# Substitutions in a minibinder against a gammaproteobacterial cyclic nucleotide-binding domain-containing protein

The target is a cyclic nucleotide-binding domain-containing protein from Gammaproteobacteria.

Target sequence: MAATLKKYSANEEVFKQGVRGEWAGVIRQGSVEVYIEQKDGERLVLAELGKGEVFGELAILSADDKRSATIRAKEYTEIMQVTRKDVNMMLGKSPPIMRAIVISLIRRMQRMLQEKTN

Starting binder: PTKEELDREDEERLRELEENRAFFVKYSEKLGKELYEEADRYYSNPNPSNEETVKSLAKTRKILGSIFELHSDIDLTDEEMERIRERMRRRQ

All structures and binding effects here come from computer prediction, with none measured at the bench.

## Y42N/E69K

The predicted affinity of the Y42N/E69K candidate comes out behind that of the starting binder, which remains the parent sequence. Neither docks convincingly, so no contacts explain the difference.

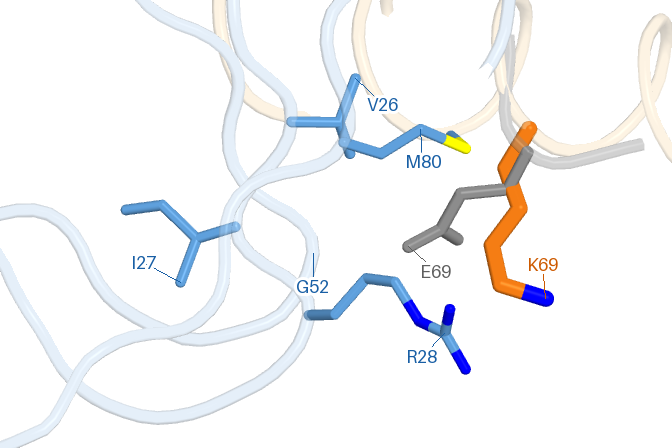
E69K near target Val26 and Arg28, with the old side chain gray, the new one orange and target residues blue. Only one of the repeated predictions is pictured each time, with dashes for its possible hydrogen bonds; the text counts only contacts that most of the models share.

## Y42W/E69R

With Y42W/E69R, predicted affinity is lost. Like the previous candidate, it swaps an acid for a base in the binder's second helix and finds no reliable pose, leaving the cause open.

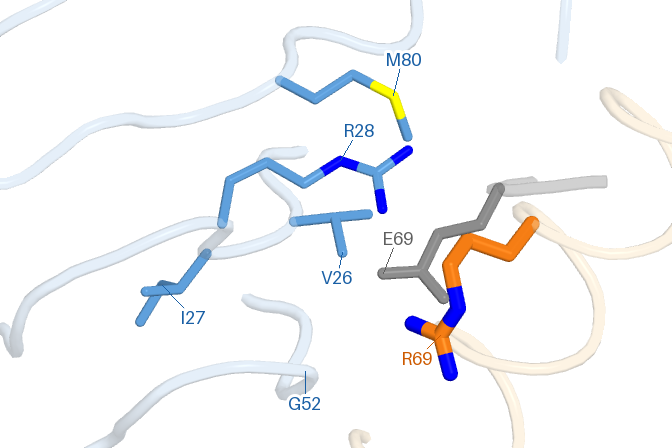
E69R near target Val26 and Arg28.

## L35A/E69I

The L35A/E69I candidate is predicted to bind more avidly and becomes the parent sequence. A defined pose appears: binder Ala35, in the first helix, rests on target Leu105, while Ile69 lies against target Val26 and Arg28. A smaller side chain may let the helix approach, and isoleucine may suit that patch better than a charge, but their contributions cannot be separated.

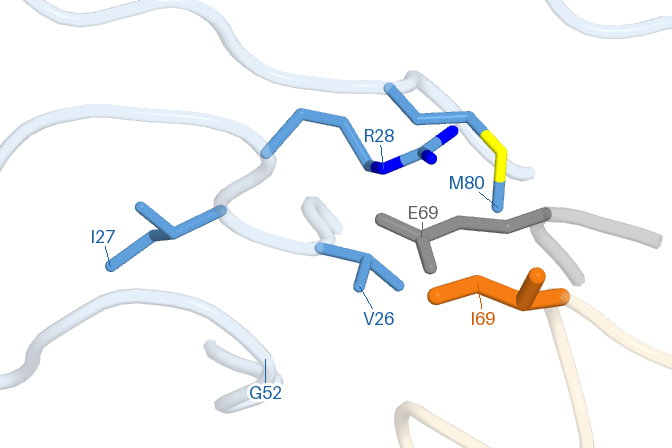
E69I beside target Val26 and Arg28.

## A39Y/K62W/G65F/D75I

Modelled affinity for A39Y/K62W/G65F/D75I falls far behind the parent's, and the pose becomes uncertain. In the parent, Ala39 meets target Arg108, Lys62 meets target Glu53, and Gly65 grazes target Val26, Gly52 and Val54. Three new aromatics plausibly crowd these sites, and Ile75 cannot make Asp75's side-chain hydrogen bond to the target's Met1 backbone.

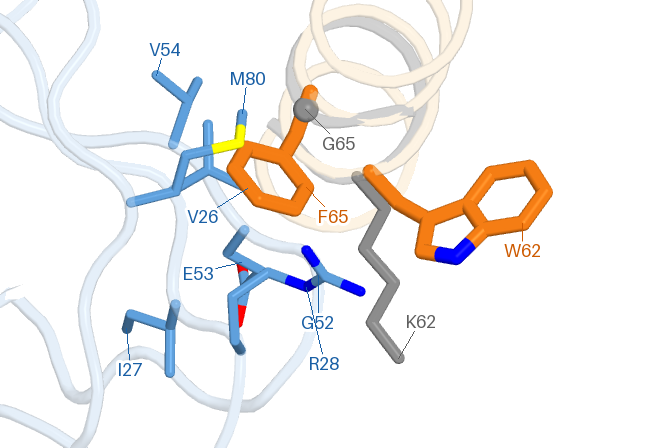
G65F and K62W overlaid on the parent's pose, near target Val26, Gly52, Glu53 and Val54.

## G32E/L57V/K62R/F68M

G32E/L57V/K62R/F68M neither gains nor loses predicted affinity, so the parent stays. Binder Arg62 adds a salt bridge to target Glu53, Glu32 reaches target Met98, and Val57 keeps leucine's contacts with target Met109 and Met112. However, Met68 gives up phenylalanine's contacts with target Val54, Val87 and Met90. The changes may cancel out.

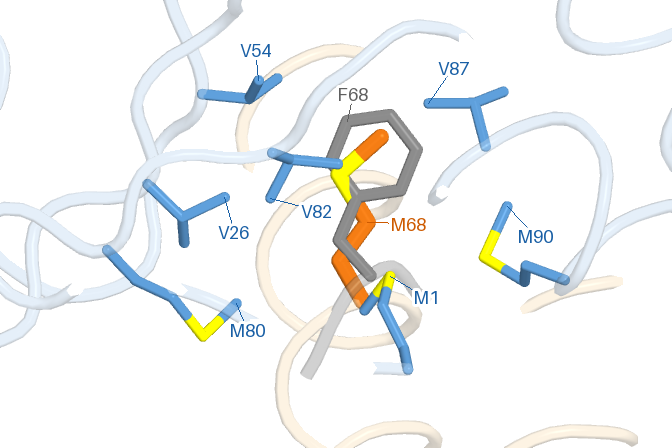
F68M among target Val26, Val54, Val82, Val87 and Met90.

## K33N/S72Q

K33N/S72Q is expected to bind less avidly than the parent, and its placement is unreliable. Binder Lys33 has no lasting target contact, whereas Ser72 hydrogen-bonds to the target's Met1 backbone. Glutamine may be too long for that bond, though asparagine could also weaken the binder's first helix.

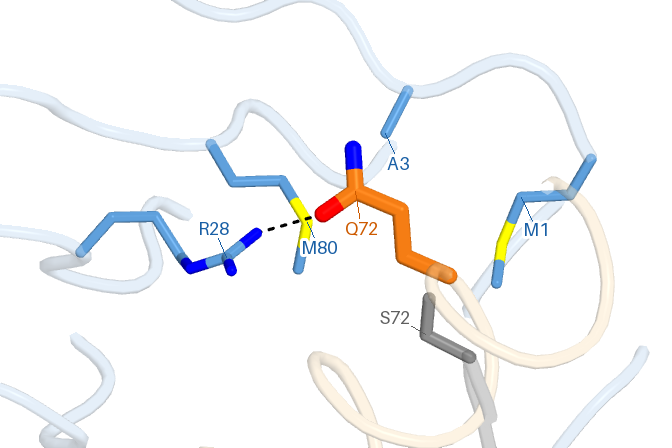
S72Q near target Met1 and Arg28.

## A35M/R61W

The computed affinity of A35M/R61W trails the parent's by a wide margin, with no dependable pose. Binder Arg61 forms a salt bridge with target Glu57 and hydrogen-bonds to the backbone of target Val54, an arrangement tryptophan cannot reproduce. Met35 also restores bulk where alanine meets target Leu105. Either could be responsible.

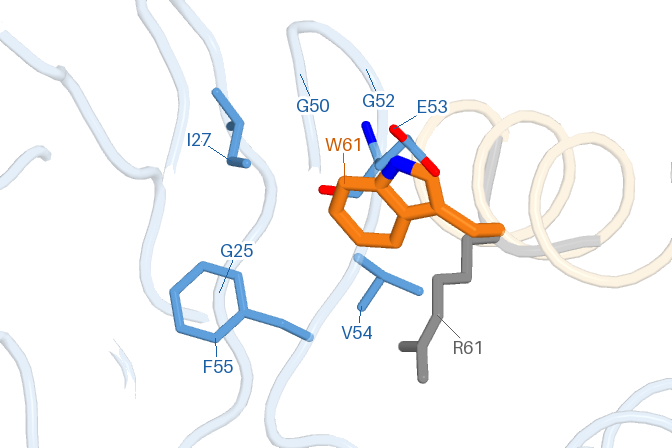
R61W overlaid on the parent's pose, near target Glu53, Val54 and Phe55.

## T2S/Y43F

T2S/Y43F costs predicted affinity and leaves the docking uncertain. Binder Thr2, in a loop, makes no persistent target contact, while Tyr43 leans on target Arg108. Removing the hydroxyl may make this side chain a poorer neighbor for arginine, although that substitution is not isolated.

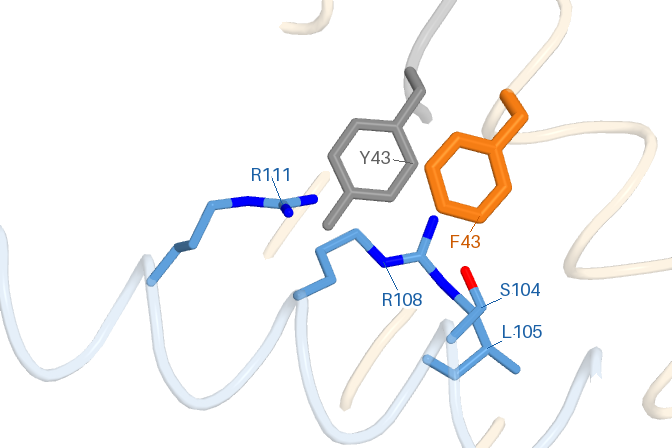
Y43F near target Arg108 and Arg111.

## Y43E

Y43E is predicted to bind far more avidly and becomes the parent sequence. Where tyrosine only leans on target Arg108, binder Glu43 forms a salt bridge, and binder Phe68 also picks up target Val102. This single substitution suggests that the basic patch rewards a negative charge, consistent with the poor showing of the phenylalanine candidate.

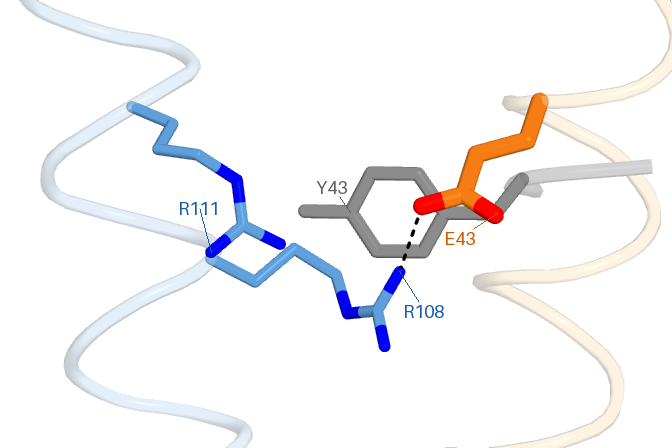
Y43E facing target Arg108 and Arg111.

## H71L

The modelled affinity of H71L comes out behind the parent's, so it is dropped. Binder His71 contacts target Met90, and leucine keeps that contact while adding target Leu91. That looks like a reasonable hydrophobic match, so the contacts do not explain the loss.

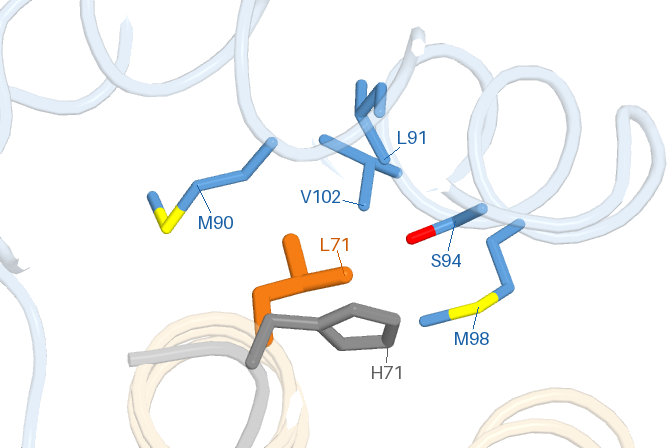
H71L beside target Met90 and Leu91.

## A39Y/L64I

With A39Y/L64I, a great deal of predicted affinity is lost, and the binder shifts. Tyr39 sits against target Ala100, Ile101 and Ser104, away from alanine's partner, Arg108. Binder Leu64 reaches target Val54, Val102, Leu105 and Ile106, but isoleucine keeps only Val54. Both Tyr39 candidates fare badly, hinting at limited room there, though isoleucine's branching may also spoil the fit.

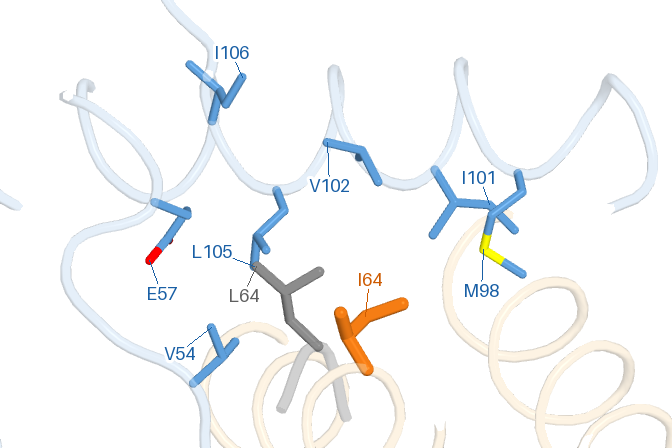
L64I near target Val54, Val102, Leu105 and Ile106.

## E29H/Y36M/Y42V/L76A

E29H/Y36M/Y42V/L76A is expected to bind much less avidly than the parent. Binder Tyr42 covers target Met112, whereas valine only brushes target Arg108. His29 loses a faint contact with target Met98, and Ala35 leaves target Leu105. Met36 retains target Ile101, and position 76 stays uninvolved. Thinner hydrophobic coverage is a plausible cause.

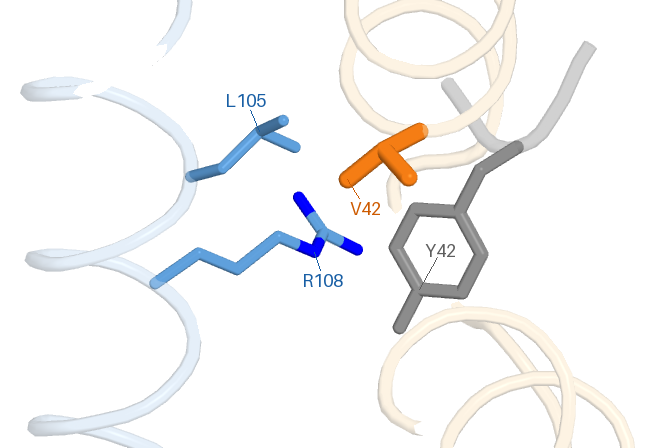
Y42V near target Leu105 and Arg108, with the parent overlaid on the new pose.

## A35L/L57M/T60V/L64V

Predicted affinity for A35L/L57M/T60V/L64V lands far below the parent's, without a credible pose. In the parent, Leu57, Thr60 and Leu64 form a stripe along the second helix that covers target Val102, Leu105, Ile106, Met109, Met112 and Leu113. Reshaping all three may break that fit, and Leu35 again replaces alanine with something larger.

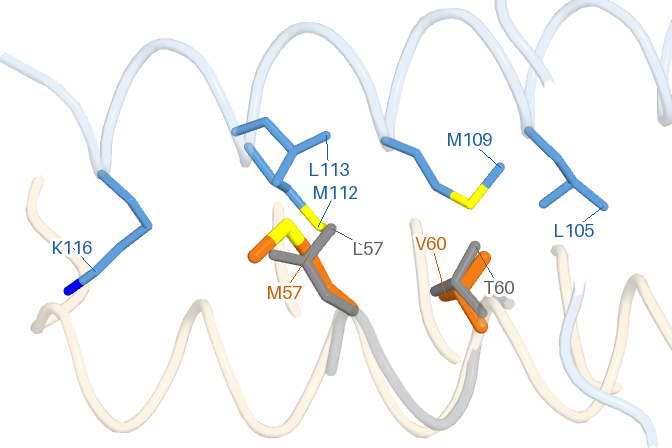
L57M and T60V overlaid on the parent's pose, near target Leu105, Met109, Met112 and Leu113.

## V25I/Y36H/H71L/D75A

V25I/Y36H/H71L/D75A brings a large gain in predicted affinity and becomes the parent sequence. The pose shifts. Binder Ile25 reaches target Pro95, where valine has no steady partner. His36 trades tyrosine's contact with target Ile101 for Leu105 and a hydrogen bond to Ser104. Leu71 moves from histidine's partner, target Met90, to Ser94 and Met98, while Ala75 lets go of target Met1. Binder Asp40 also gains a salt bridge to target Arg108.

Since H71L alone is unfavorable, any benefit from it probably depends on the accompanying substitutions and the new pose.

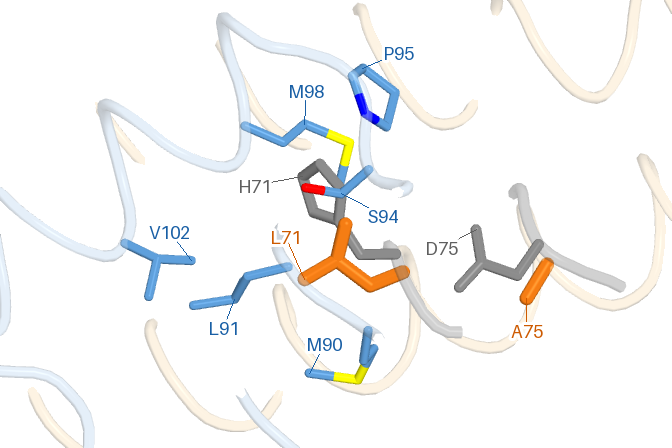
H71L and D75A near target Met90, Ser94 and Met98, with the previous parent overlaid on the new pose.

## G32M/Y42L/N50K/L71H

G32M/Y42L/N50K/L71H is predicted to bind far less avidly than the parent. Binder Lys50 loses asparagine's hydrogen bonds to target Gln38 and Lys116, and may repel the latter. The pose moves again: His71 returns to target Met90, and the first helix releases target Pro95 and Ile97. Leu42 keeps target Met112 and Met32 adds target Met98, evidently without compensating.

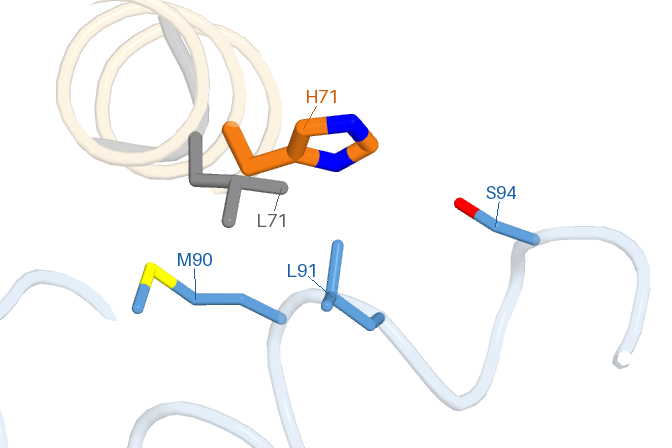
L71H near target Met90, Leu91 and Ser94, with the parent overlaid on the new pose.

## H36T/E43Q

The computed affinity of H36T/E43Q comes out about even, and the parent is kept. Binder Thr36 loses histidine's hydrogen bond to target Ser104, and Gln43 loses glutamate's salt bridges to target Arg108 and Arg111. Binder Ile67 gains target Ile101, but the contacts do not readily explain the tie. These polar links may matter less in this background.

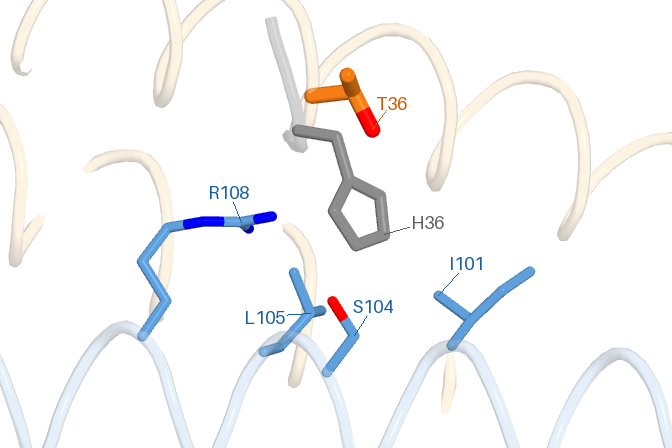
H36T near target Ser104, Leu105 and Arg108.

## The resulting design

The best design carries V25I/L35A/Y36H/Y43E/E69I/H71L/D75A. It has a confidently modelled interface and is predicted to bind far better than the starting binder.

Final sequence: PTKEELDREDEERLRELEENRAFFIKYSEKLGKEAHEEADRYESNPNPSNEETVKSLAKTRKILGSIFILLSDIALTDEEMERIRERMRRRQ

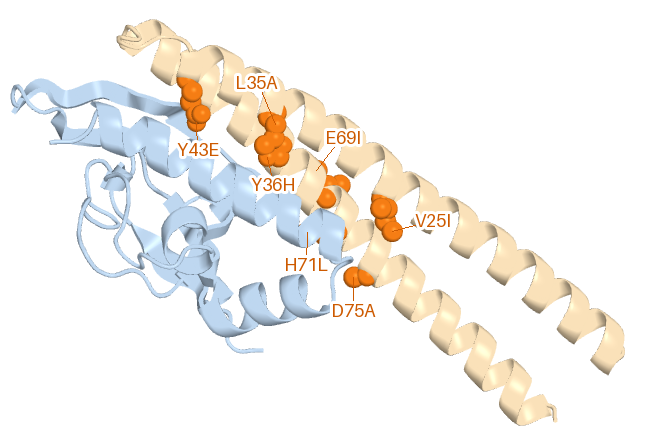
The final complex, with the target pale blue, the binder pale orange and substituted side chains as orange spheres.

## What this target wants from a binder

The predictions favor two helices covering the target's hydrophobic surface from Met90 to Leu113. On the binder's second helix, Leu57, Thr60, Leu64 and Phe68 supply the central packing, with Leu71 and Ile74 reaching target Met98 in the final pose. On the first, they favor small residues at 35 and 39, opposite target Leu105 and Arg108, a sizable side chain at 42 over target Met112, and Ile25 against target Pro95.

Around that core, the models favor binder Arg61 paired with target Glu57, and Asn50 bonded to target Gln38 and Lys116. Acids at binder positions 40 and 43 complement target Arg108 and Arg111, and His36 bonds to target Ser104, although a candidate with Thr36 and Gln43 does about as well.

The predictions argue against bulk at binder positions 35 and 39, branching next to the backbone at 64, and replacing Arg61 or Asn50. These warnings all come from combined substitutions, so each is tentative, and position 71 shows that one residue can fare differently depending on the rest of the sequence.